Engineer: What surface does this minibinder cover on ZapA, the cell division protein from Pseudomonadota?

The target sequence: MKQLEVQIMGQNYMLGCPENSEIRLLEAVHTVDSAMCKIRDAGKVKARDRIAVLAALNLAYQLLEPAPAPAPAPEQAPDAPDAASEASQAQLKALLERLDTALASPNPAH

The starting binder: SFFRETAEILLDIGKEAGPEAERYAEQIASFFYEYPRLAERAPPSDASLLRRARRRLARLASRFIRWLASS

Co-folded model of the target and the binder:
């Protein structure tokens, strides 16, 4: 295992790197550095640990939303729903409509 | 819960970043508080709707964080 010196948000780190993983490690470092530097450069969050948490959340949310290949086909309704199931679906569909409206709007703050 | 904790983090950051950021964070946080309440009561047949809602929540949070990072 070799060590690589990398820079993340202006600080140097020595990271252990498994054989044949140097490119992946450097790509990961670049991704983290870019996310943290953008948050720091916005000037609204100053503490490094808060910046790191925000960067990690942003990256984690990107993992939950992989580039959508075609959405799965519409799901079939396997059984006739009862009244409780219909109410639950209606609330979820209303939430989805509100989420889609929020996503369709430009950033509300300028 | 992960979604409620995310809402609290986004609200704290929005308060620190100013009134426009706070308004944006409050809009997003309301969704992050509502989703788990609906998910808790959802029957298994709602799994597709829940998955779609989680994807939208992820997009909103990521957009807000990128907005904070842009200037």

Analyst: Its three helices cover a leucine-rich helix near the target's C-terminus, the tail beyond it, and a central helix bearing L54, L57, N58 and Y61. All structures and binding changes here come from computation, not measurement.

Engineer: Take the binder mutations P43->N/L57->Y/L60->Q. P43 touches target S85, the binder's L57 grazes target L99, and L60 lies against target A102 and L103.

Analyst: The variant is predicted to be strongly deleterious, with no reliable placement on the target. Polar glutamine may suit that nonpolar patch poorly, though the other mutations could be responsible.

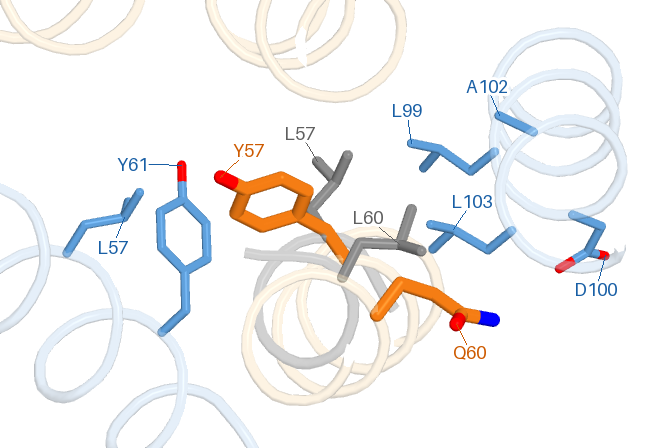
L60->Q and L57->Y near target L99, A102 and L103, with old side chains gray, new ones orange and target residues blue. The close-ups each come from a single predicted structure, whose polar contacts are dashed; a bond that most other predictions lack is treated as absent in the text.

Engineer: What about A42->L/D46->H in the binder's loop? A42 skims target S88 and L92; D46 hydrogen-bonds to S88 and touches L92.

Analyst: The modelled interaction gets much weaker, and the docking is again uncertain. Perhaps the loop cannot accommodate the added bulk.

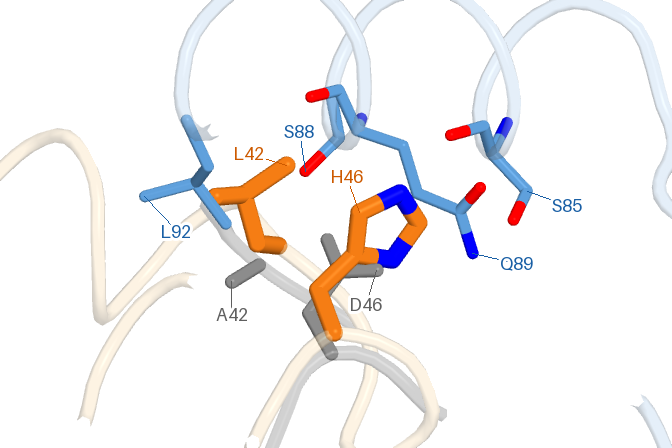
D46->H and A42->L, laid onto the earlier pose, near target S88 and L92.

Engineer: And S48->R/R66->N in helix 3? S48 brushes target E75, while R66 just reaches target N58 and Q62.

Analyst: This is computed to be favorable and becomes the running best. R48 finds no lasting partner, but N66 hydrogen-bonds to target N58. A short amide pairing with another amide is the likelier contributor.

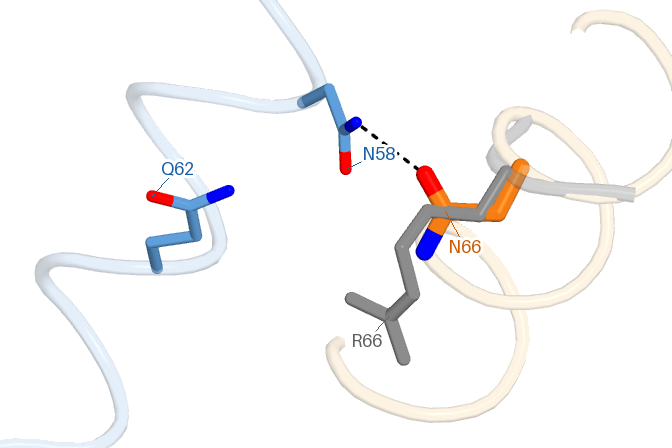
R66->N beside target N58 and Q62.

Engineer: In helix 1, consider T6->Q/E8->R/L10->F. T6 touches and hydrogen-bonds to target Y61, E8 has no regular partner, and L10 grazes target L54.

Analyst: The modelled interaction gets much stronger, and all three carry forward. Q6 keeps the hydrogen bond, R8 stays unengaged, and F10 reaches target L57. Binder S62 and I65 also settle against Y61. The aromatic ring plausibly fills nonpolar space, though its effect isn't isolated.

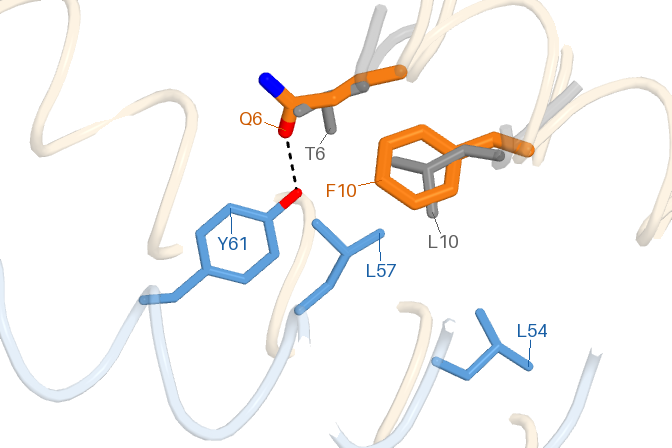
T6->Q and L10->F with target L54, L57 and Y61.

Engineer: How does F31->L/R55->S/R56->H fare? F31 spans target L95, R98, L99 and A102, and R55 touches target P66. R56 lies along target L99 and L103, salt-bridging to D100.

Analyst: It is computed to be highly unfavorable. L31 loses L95 and A102, S55 hardly reaches P66, and H56 trades the salt bridge for a hydrogen bond. Reduced nonpolar coverage and charge pairing probably both matter.

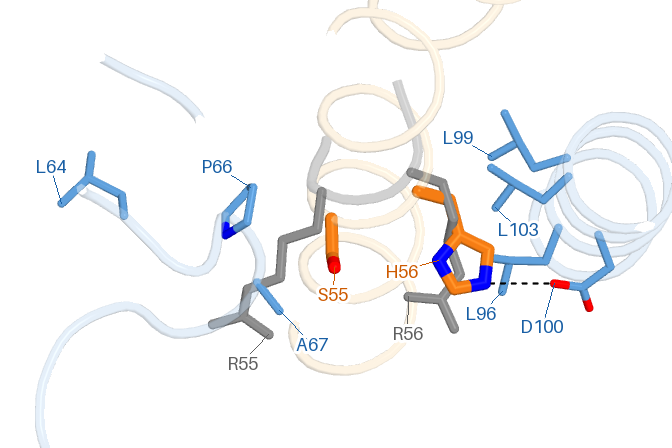
R56->H and R55->S near target P66, L99, D100 and L103.

Engineer: Consider L49->V/R63->Q/A69->W. L49 meets target Q89, L92 and K93. R63 hydrogen-bonds to the target backbone at A102, L103 and S105, and A69 sits against target K38 and I39.

Analyst: The modelled interaction weakens sharply. V49 loses K93, W69 keeps alanine's partners, and Q63 bonds only to L103. Arginine likely caps the exposed carbonyls at that helix end better than glutamine. The bond from binder N66 to N58 also disappears.

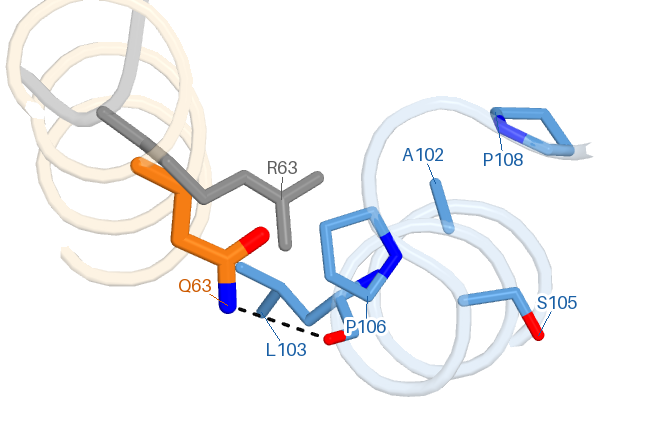
R63->Q beside target A102, L103 and S105.

Engineer: What of A53->V/A58->I/A69->W? A53 skims target L96 and L99, A58 touches target Y61, and A69 meets target K38 and I39.

Analyst: The prediction is strongly deleterious. The binder shifts: V53 meets L95 and L96, W69 meets I39 and K44, and I58 loses Y61. Binder F10 and I13 come away from target L57 and L54. Larger side chains may be wedging the surfaces apart.

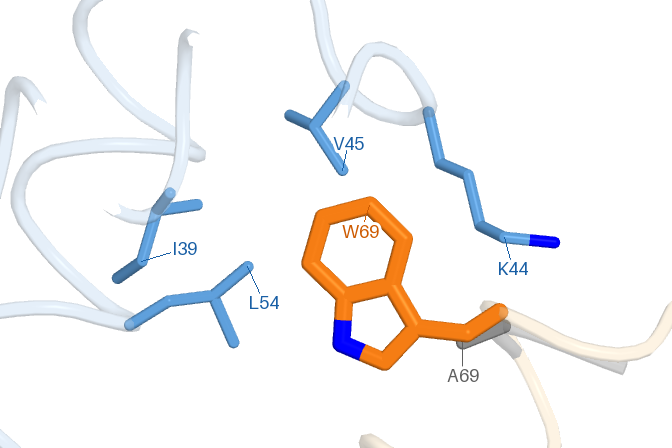
A69->W near target I39 and K44, with the old binder laid onto the new pose.

Engineer: And F10->L/E34->D/R52->K? F10 rests on target L57, E34 salt-bridges to target R98, and R52 touches target L96.

Analyst: This is computed to be unfavorable. D34 and K52 keep their partners, whereas L10 loses L57 and only grazes L54. That suggests the ring at position 10 is useful.

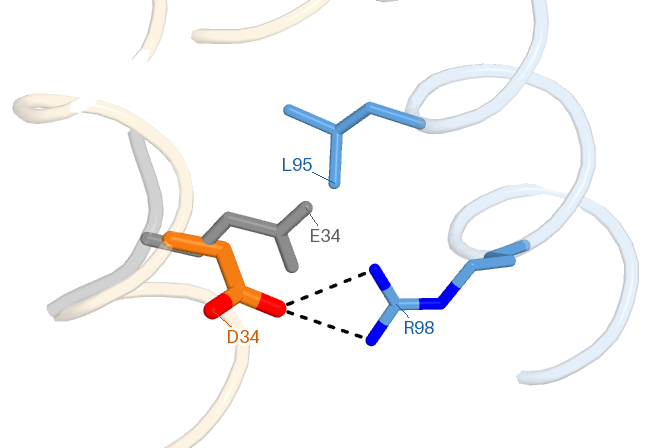
E34->D with target L95 and R98.

Engineer: Take Y24->N/L49->A/R55->Q. Y24 touches target P108, L49 meets target Q89, L92 and K93, and R55 touches target P66.

Analyst: The variant is predicted to be neutral, so the running best stands. N24 and Q55 keep their proline neighbors, while A49 retains only L92. These positions appear tolerant.

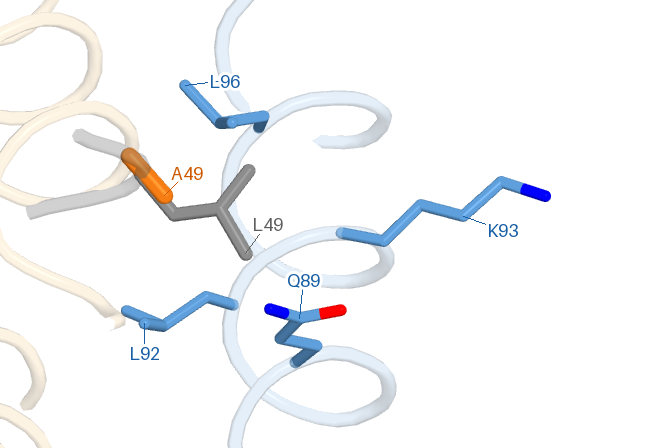
L49->A with target Q89, L92, K93 and L96.

Engineer: How about I13->Y/R48->Y/R63->E? I13 lies against target R50 and L54, R48 now touches target E75, and R63 bonds to the target backbone at A102, L103 and S105.

Analyst: The modelled interaction gets far weaker, with no trustworthy arrangement. Glutamate cannot donate hydrogen bonds to those carbonyls, a plausible cause, although either tyrosine might also interfere.

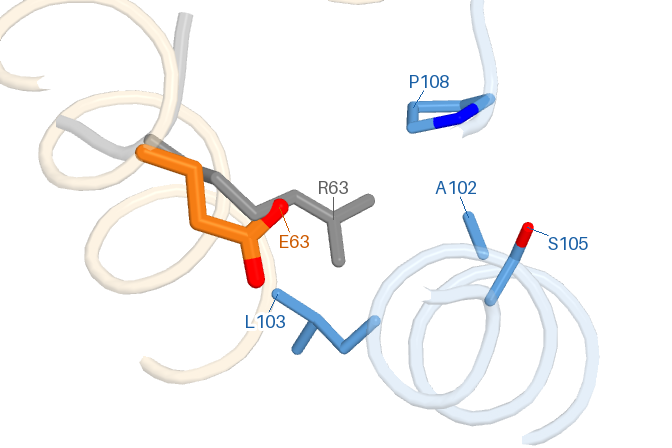
R63->E, laid onto the earlier pose, near target A102, L103 and S105.

Engineer: Consider F3->Y/I13->V/D46->S. F3 has no consistent partner, I13 meets target R50 and L54, and D46 bonds to target S88 and touches L92.

Analyst: This is predicted to be beneficial and becomes the running best. Y3 stays unengaged, V13 keeps both partners, and S46 gives up the hydrogen bond. Binder E16 gains target V45, and binder S45 bonds to target Q89. Smaller side chains may let neighbors settle, but the contacts offer no clear explanation.

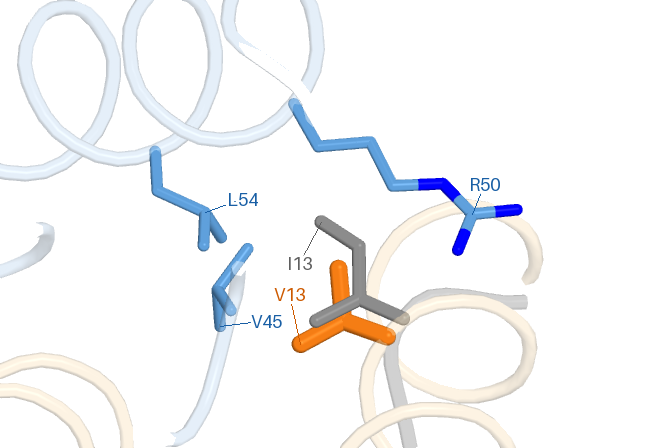
I13->V with target V45, R50 and L54.

Engineer: And R23->M/L49->Q/R55->V? R23 bonds to the backbone of target A109, L49 meets target Q89, L92, K93 and L96, and R55 touches target P66.

Analyst: The modelled interaction is essentially unchanged. M23 loses its bond, Q49 keeps L92 and L96, and V55 still touches P66. That bond to the tail seems dispensable.

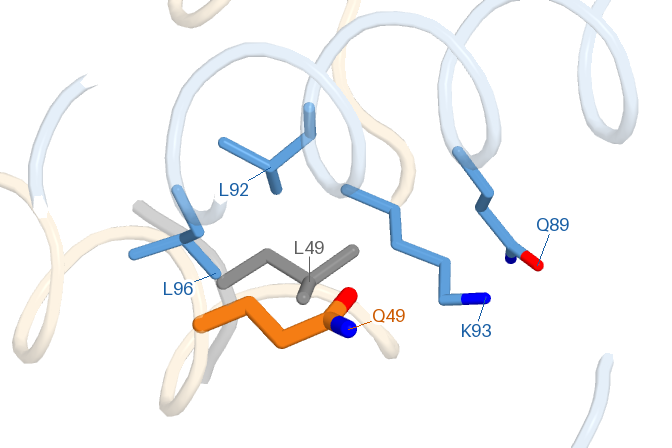
L49->Q with target Q89, L92, K93 and L96.

Engineer: What about E20->T/L38->Y/R52->E? E20 brushes target N107, A109 and H110, L38 covers target Q91, L92 and L95, and R52 touches target L96.

Analyst: It is computed to be neutral. T20 touches A109, while Y38 and E52 keep the old partners. Position 52 probably contacts leucine through its carbon chain, so its charge matters little.

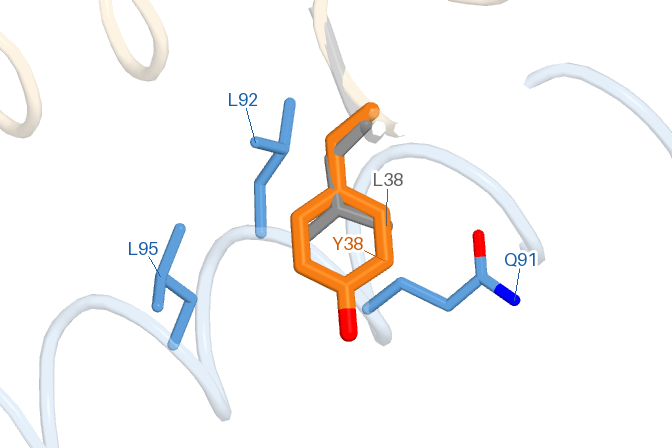
L38->Y against target Q91, L92 and L95.

Engineer: Take Y24->Q/W67->F. Y24 lies against target P108 and A109; W67 touches target K44 and bonds to it through the binder's backbone.

Analyst: The prediction hardly moves. Q24 merely skims N107, and F67 preserves both interactions with K44. A backbone bond presumably has no need for tryptophan.

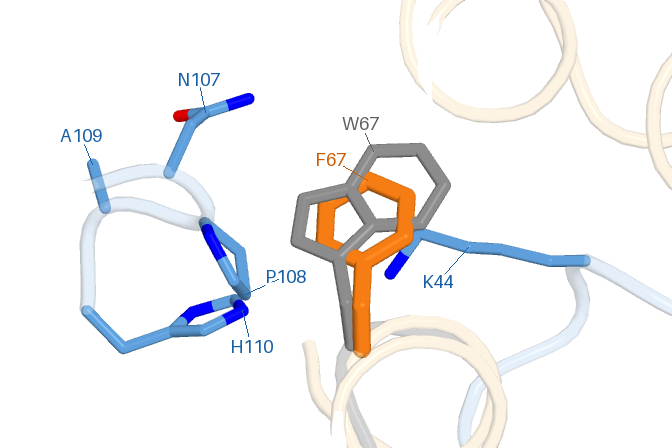
W67->F near target K44 and the tail from N107 to H110.

Engineer: How does Q27->R/L49->V/R56->K do? Q27 touches target P108, and L49 meets target Q89, L92, K93 and L96. R56 crosses target L96, L99 and L103 and salt-bridges to D100.

Analyst: It is predicted to be neutral. R27 keeps P108, V49 keeps L92 and L96, and K56 preserves both the leucine contacts and the salt bridge. Either long, positive side chain seems to serve.

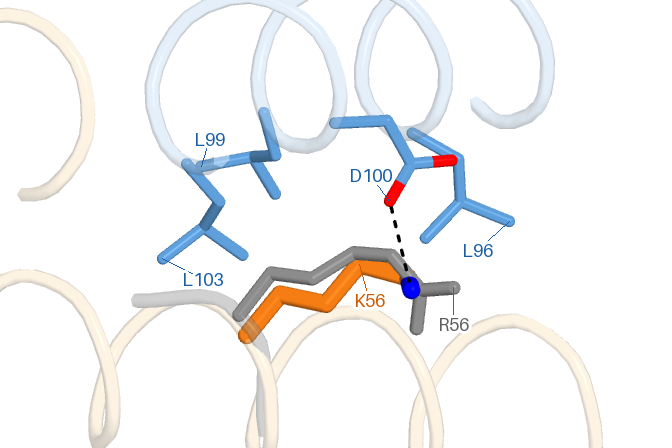
R56->K with target L96, L99, D100 and L103.

Engineer: And E16->F/E20->T/S62->N? E16 touches target V45, bonds to the K46 backbone and salt-bridges to R50. E20 brushes the target's tail; S62 bonds to target N58 and touches Y61.

Analyst: The modelled interaction gets much weaker. F16 only grazes K44, T20 touches P108, and N62 keeps serine's partners. Since E20->T appeared in a neutral variant, losing E16's polar bonds is the likeliest cause.

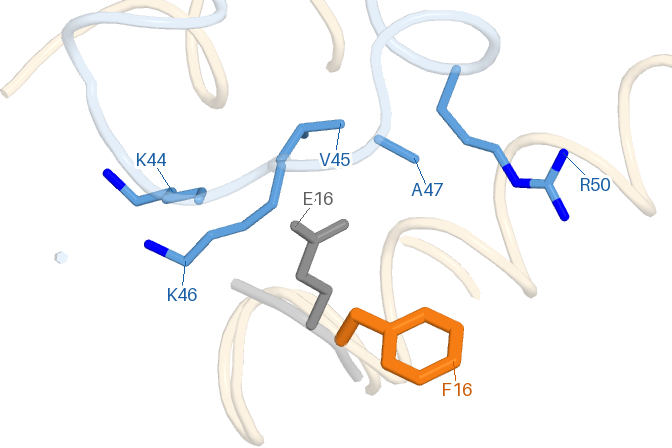
E16->F near target K44, V45, K46 and R50.

Engineer: What of R55->Y/L68->V? R55 touches target P66, and L68 lies against target K44 and V45.

Analyst: This is computed to be unfavorable. Y55 spreads over L64, E65 and P66, but V68 scarcely reaches the target, and binder W67 loses its backbone bond to K44. Valine may be too short to hold this end.

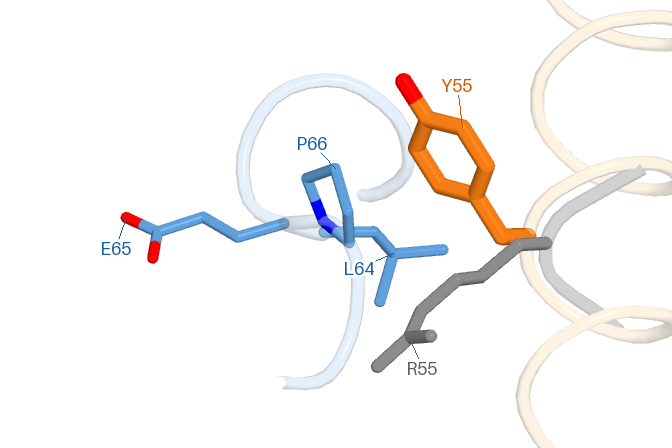
R55->Y beside target L64, E65 and P66.

Engineer: Which design comes out best overall?

Analyst: The one carrying F3->Y/T6->Q/E8->R/L10->F/I13->V/D46->S/S48->R/R66->N. Its modelled interaction is much stronger than the starting binder's, and its interface is confidently predicted.

Its sequence: SFYREQARIFLDVGKEAGPEAERYAEQIASFFYEYPRLAERAPPSSARLLRRARRRLARLASRFINWLASS

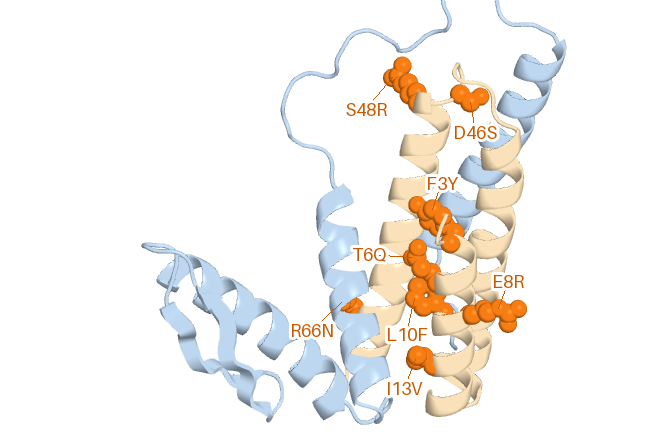
The whole final complex, target pale blue and binder pale orange, with side chains that differ from the start as orange spheres.

Engineer: What does this target want from a binder?

Analyst: The predictions favor nonpolar coverage ringed by polar anchors, though grouped mutations leave individual roles inferred. Binder F31 and L60 cover the leucine-rich helix, F10 and V13 meet target L57 and L54, and L68 reaches target K44 and V45.

The favored anchors are glutamate at binder 16 for target R50, an acid at 34 for R98, arginine or lysine at 56 for D100, and arginine at 63 for the helix-end carbonyls. Binder Q6 and N66 offer amides to target Y61 and N58.

Binder positions 24, 49 and 52 appear forgiving. The predictions discourage removing the charged anchors, shrinking positions 10, 31 or 68, and adding bulk at loop positions 42 and 46 or at the alanines 53, 58 and 69.